# An antibody Fv against a fungal RRM domain

The starting design is an antibody Fv that straddles a helix of its target, an RRM domain-containing protein from Basidiomycota. All structures and binding effects here are computed predictions, not laboratory measurements.

Target: MPDKYQPPNKILFIQNLPENAGKDALEVLFKQYPNLVEVRTIPGRSNTTFVEYVDATSSGVAKDALHNYKFDGKHKIKVTFAKQ

Starting design: VH: DVQLQESGPSLVKPSQTLSLTCSVTGDSITNKKWSWIRKFPGNRLEYMGYVMGEDDTNYNPSLKSRISITRDTSKNQYYLDLNSVTTEDTATYYCANLALYYWGQGTLVTVSA VL: DIVLTQSPATLSVTPGNSVSLSCRASQSINGRLHWYQQKSHESPRLLIKYATSLQSGIPSRFRGRGRGTRFRLSINSVETEDFGMYFCQQLADELYTFGGGTKLEIK

Numbering is sequential along each chain, and binder residues are marked VH or VL. VL meets the target's N-terminal loop around D3 to Q6 and the helix around T57 to D64. VH covers the end of that helix, the loop running on to target K70, and a patch at target Q32 and Y33. Each trial changes the reference, meaning the best design so far.

## The target's N-terminal loop

Trial 1. Were the binder to carry VL R32S, how would it fare against the starting design?

Result: Likely better. In CDR-L1, the arginine forms a salt bridge with target D3, hydrogen-bonds to the backbone of D3, K4 and Q6, and packs on F81, but it also lies near the positive charge of target K63. Serine only grazes F81. VL I2 now packs on target Y5, while VL N30 trades its bond to the Q6 backbone for one to D3 and packs on P7. Relief from repulsion and crowding may outweigh the lost bonds. This becomes the reference.

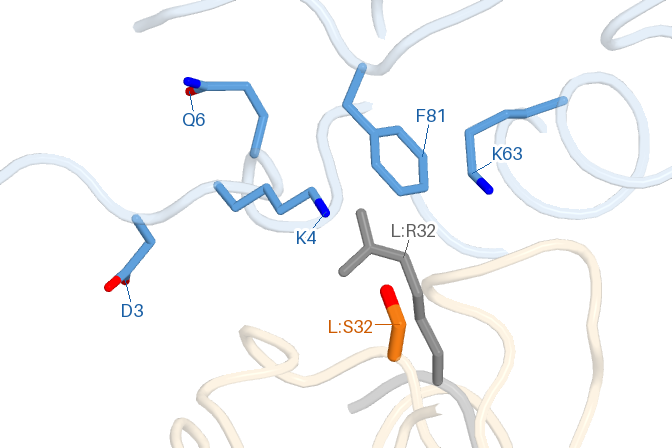
VL R32S, with the old side chain gray, the new one orange, and target D3, K4, Q6, K63 and F81 blue. Here and below, any dashes link polar atoms that lie close in one sampled model; only those that persist from model to model count as bonds in the text.

Trial 2. If we make VL A92V, do we lose affinity?

Result: No, predicted affinity is kept. Both side chains pack on target Y5 from CDR-L3, and a new hydrogen bond from the VL L91 backbone to target K63 brings no clear benefit. The reference stands.

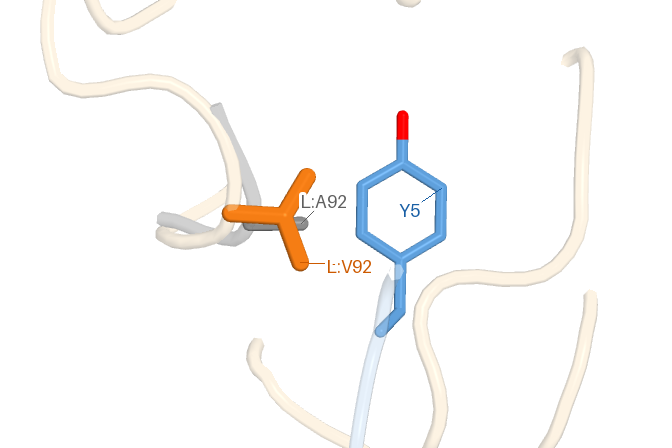
VL A92V beside target Y5.

## The helix and the loop beyond it

Trial 3. How would VH K33N change the binder's engagement with the target?

Result: It greatly weakens modelled engagement. This CDR-H1 lysine packs on target A65 and hydrogen-bonds to the backbone of D64 and H67. A helix end exposes carbonyl oxygens, which suit a long, positive side chain. Asparagine, shorter and neutral, hardly reaches the helix. New contacts from VH M52 to target N68 and VL E94 to target H67 do not compensate, so lysine stays.

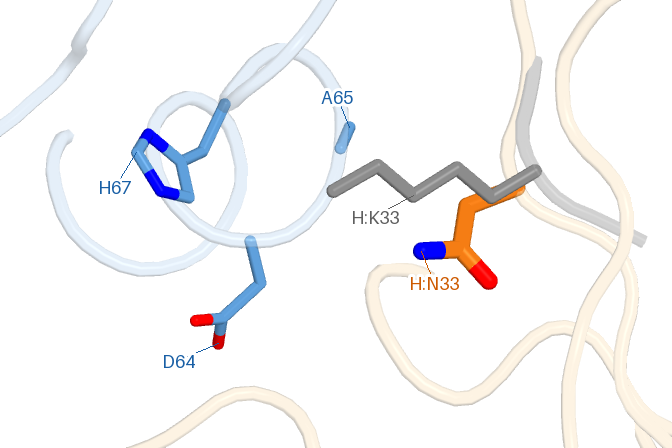
VH K33N with target D64, A65 and H67.

Trial 4. If the binder carried VL E94D, would its binding get stronger?

Result: No, it is expected to stay about the same. The shorter acid still hydrogen-bonds from CDR-L3 to target N68, so either length seems to serve. The reference keeps glutamate.

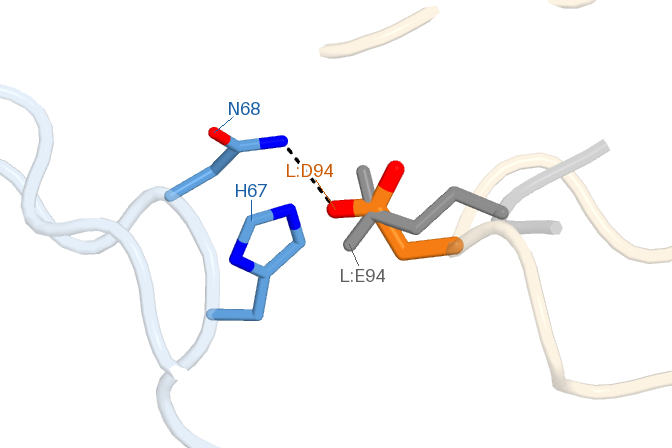
VL E94D near target H67 and N68.

Trial 5. Does VL Y50F make this a weaker binder?

Result: No, predicted binding is essentially unchanged. The CDR-L2 tyrosine packs on target P8, T57, G60 and F81, and hydrogen-bonds to D64 and the G60 backbone. Phenylalanine retains only the packing on T57 and G60. Perhaps the hydroxyl's bonds barely repay the cost of taking it out of water. Tyrosine stays.

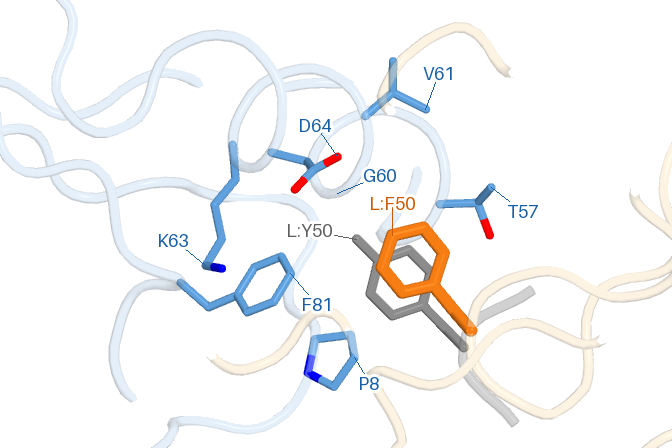
VL Y50F among target P8, T57, G60, V61, K63, D64 and F81.

Trial 6. Does VL Y96S improve binding?

Result: No, it makes computed binding worse. This CDR-L3 tyrosine only brushes target D64, and serine makes no lasting contact. Although VL S53 gains a hydrogen bond to target T57, VH Y101 loses its packing on V61, and VL Y50 on P8 and F81. The ring probably supports neighbouring binder loops, and it is retained.

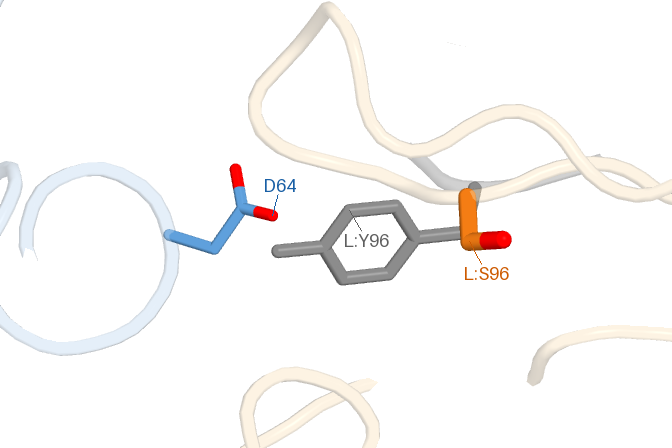
VL Y96S near target D64.

## CDR-L1 and CDR-H1

Trial 7. How would a binder carrying VL S28P fare against the reference?

Result: Likely worse. Serine lightly touches target D3 and Y5, and proline only Y5. The larger losses lie elsewhere: VL I2 leaves target Y5, VL N30 loses its bond to D3, and VL Y50 stops packing on T57. Proline restricts the backbone and may bend CDR-L1 out of position. The change is dropped.

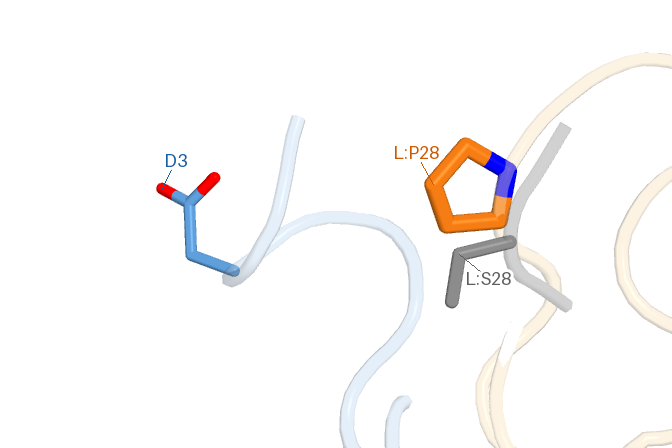
VL S28P near target D3.

Trial 8. Do we lose affinity with VL I29L?

Result: Yes, predicted affinity falls. Isoleucine has no persistent target contact, whereas leucine grazes target Y5 and VL N30 gains packing there. These contacts do not explain the decline, though the different branching might disturb the loop's own packing. Isoleucine stays.

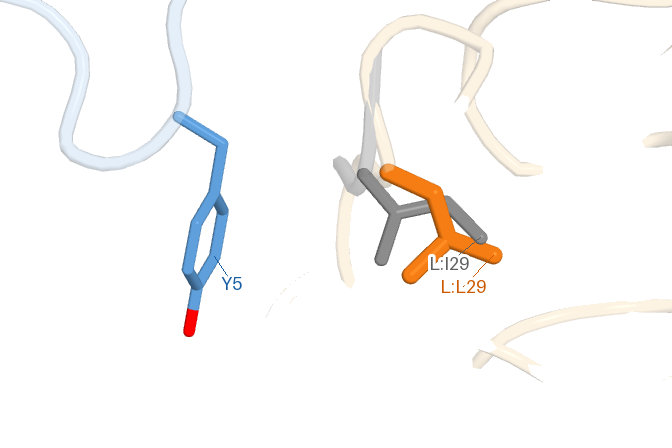
VL I29L near target Y5.

Trial 9. What would VL S32T do to engagement with the target?

Result: It leaves modelled engagement about the same. Threonine, like serine, just skims target F81. There seems to be room for a methyl group but little for it to do, and serine remains.

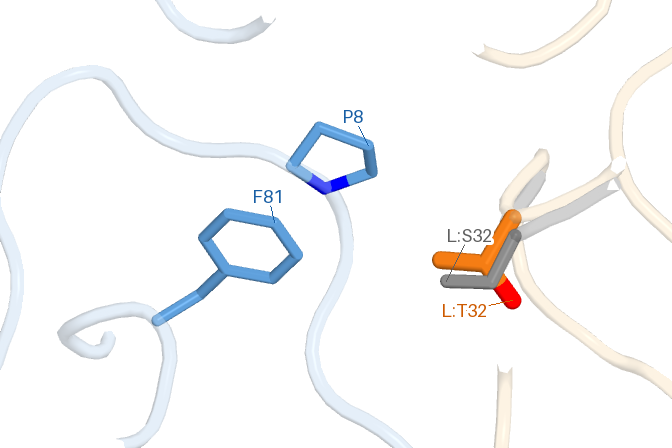
VL S32T with target P8 and F81.

Trial 10. With VH K32R, would binding get stronger?

Result: Yes, it is predicted to strengthen. In the reference, this CDR-H1 lysine only brushes target Q32 and Y33. Arginine keeps the charge and hydrogen-bonds to Y33, plausibly helped by its longer reach and broad guanidinium group. This becomes the reference.

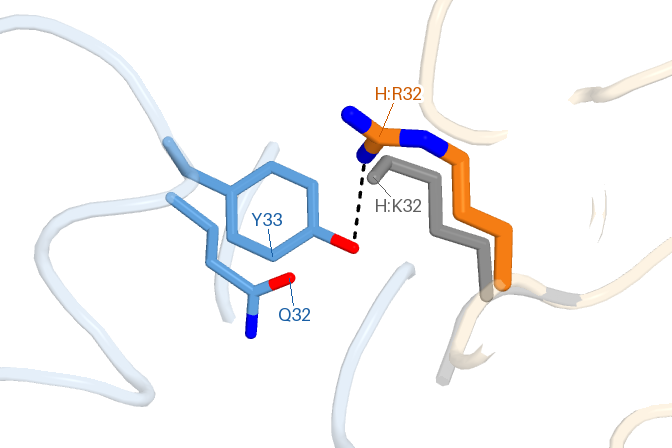
VH K32R beside target Q32 and Y33.

Trial 11. Does VL S32R make the binder weaker?

Result: Yes, much weaker in the prediction. Where serine grazes target F81, the restored arginine packs on Y5 and F81 and bonds to the backbone of D3 and Q6. But it again sits near target K63, now without the D3 salt bridge, and VL I2 loses its packing on Y5. As in trial 1, bulk and positive charge appear to cost more than the contacts return. Serine stays.

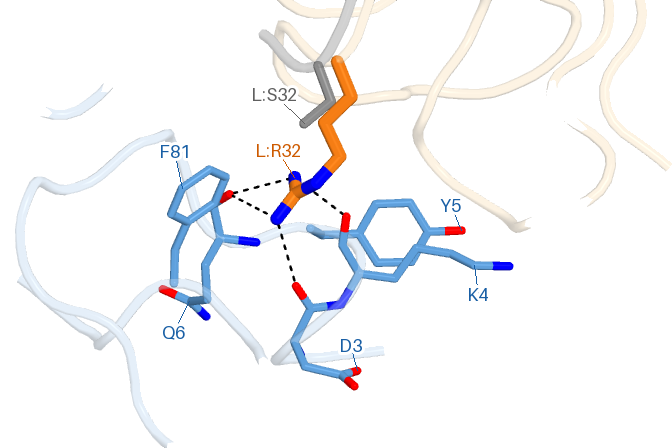
VL S32R with target D3, K4, Y5, Q6 and F81.

## The light-chain loops and CDR-H3

Trial 12. Does VL L91A improve binding?

Result: Yes, computed binding improves. The CDR-L3 leucine barely meets target K63 and D64. With alanine, the backbone hydrogen-bonds to K63 and VL D93 gains a bond to target Y5, although VH Y101 loses its packing on target V61. A smaller side chain may let the loop settle closer. The K63 bond alone is probably not the reason, since it appears without benefit in trial 2. This becomes the reference.

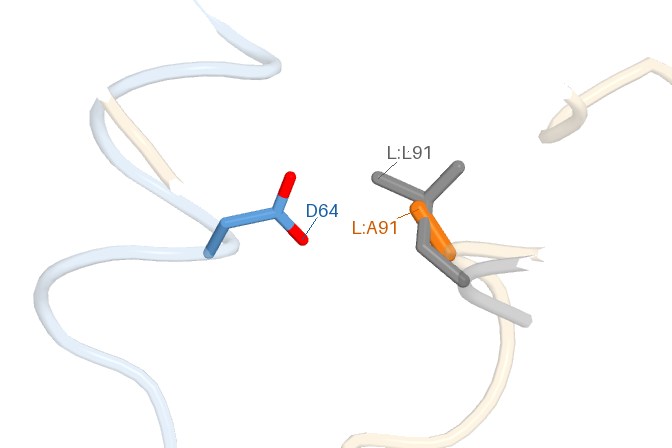
VL L91A near target D64.

Trial 13. Were the binder to carry VL A92M, how would it compare with the reference?

Result: Likely far worse. Methionine packs on target Y5 as alanine does, but VL I2 and VL D93 lose their contacts with that tyrosine, including the hydrogen bond. The long side chain seems to crowd out its neighbours. Alanine stays.

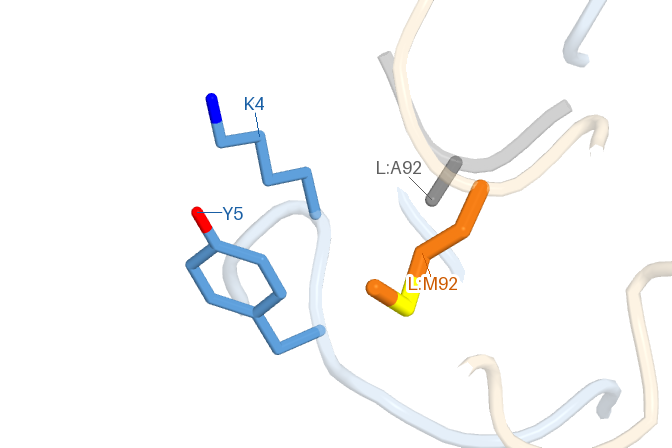
VL A92M beside target K4 and Y5.

Trial 14. If we make VL A92G, does affinity suffer?

Result: Yes, predicted affinity falls steeply. Glycine gives up alanine's packing on target Y5 and only grazes K4. VL D93 also loses Y5, and VL N30 loses its bond to target D3 while gaining packing on Q6. Removing the methyl probably both takes away a support for Y5 and loosens CDR-L3. The change is dropped.

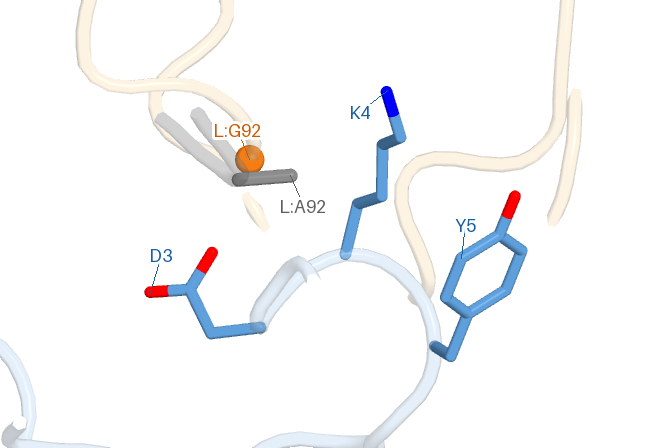
VL A92G with target D3, K4 and Y5.

Trial 15. How would VL S28L alter engagement?

Result: Modelled engagement hardly changes. Leucine makes the same glancing contact with target D3 and Y5 as serine. This tolerance suggests that proline's penalty comes from the backbone rather than from losing the hydroxyl. The reference stands.

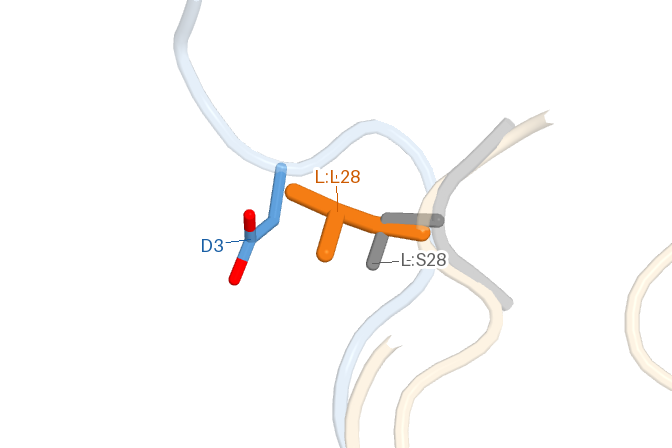
VL S28L near target D3.

Trial 16. If the binder carried VH A99W, would it bind more strongly?

Result: No, binding is expected to weaken sharply. In CDR-H3, alanine packs on target D64 and A65. Tryptophan touches these and adds Y33 and V61, so lost contacts are not the explanation. The large ring probably strains a close fit against the helix. Alanine stays.

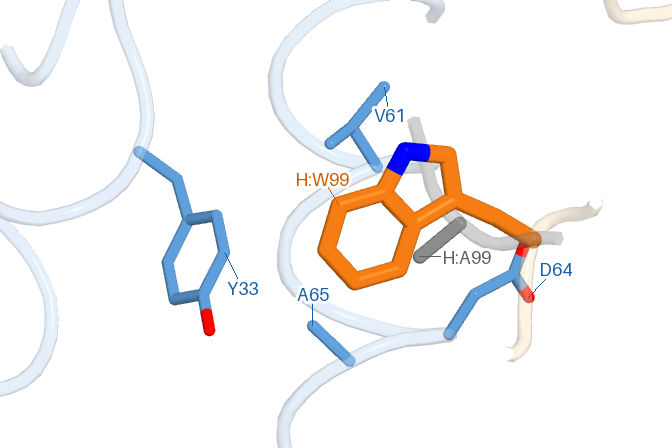
VH A99W among target Y33, V61, D64 and A65.

## What this target wants

The best design carries VL R32S + VH K32R + VL L91A. It is predicted to bind far better than the start, and its interface is modelled with confidence.

Final design: VH: DVQLQESGPSLVKPSQTLSLTCSVTGDSITNRKWSWIRKFPGNRLEYMGYVMGEDDTNYNPSLKSRISITRDTSKNQYYLDLNSVTTEDTATYYCANLALYYWGQGTLVTVSA VL: DIVLTQSPATLSVTPGNSVSLSCRASQSINGSLHWYQQKSHESPRLLIKYATSLQSGIPSRFRGRGRGTRFRLSINSVETEDFGMYFCQQAADELYTFGGGTKLEIK

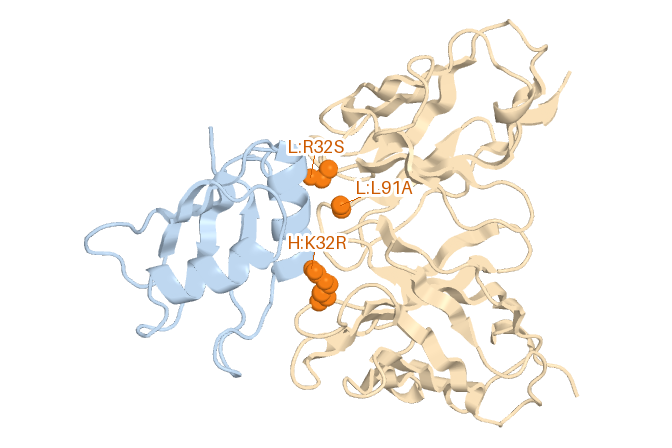
The final complex, with the target pale blue, the binder pale orange and the side chains that differ from the start as orange spheres.

On VH, the predictions favor long, positive side chains in CDR-H1: K33 for the backbone at the target's helix end, and R32 for target Y33. VH A99 suits the close approach to target D64 and A65.

On VL, they favor a small polar residue at 32 and alanine at 91. Target Y5 is held by VL I2, A92 and D93, and position 92 needs a compact nonpolar side chain: alanine, or valine on the earlier reference where it is tested. Either aromatic residue serves at VL 50 and either acid at VL 94, while VL I29 and Y96 are worth keeping despite little direct contact.

The predictions argue against arginine at VL 32 near target K63, proline at VL 28, glycine or methionine at VL 92, asparagine at VH 33 and tryptophan at VH 99. Against this target, they favor a side chain that fits its space over one that simply touches more.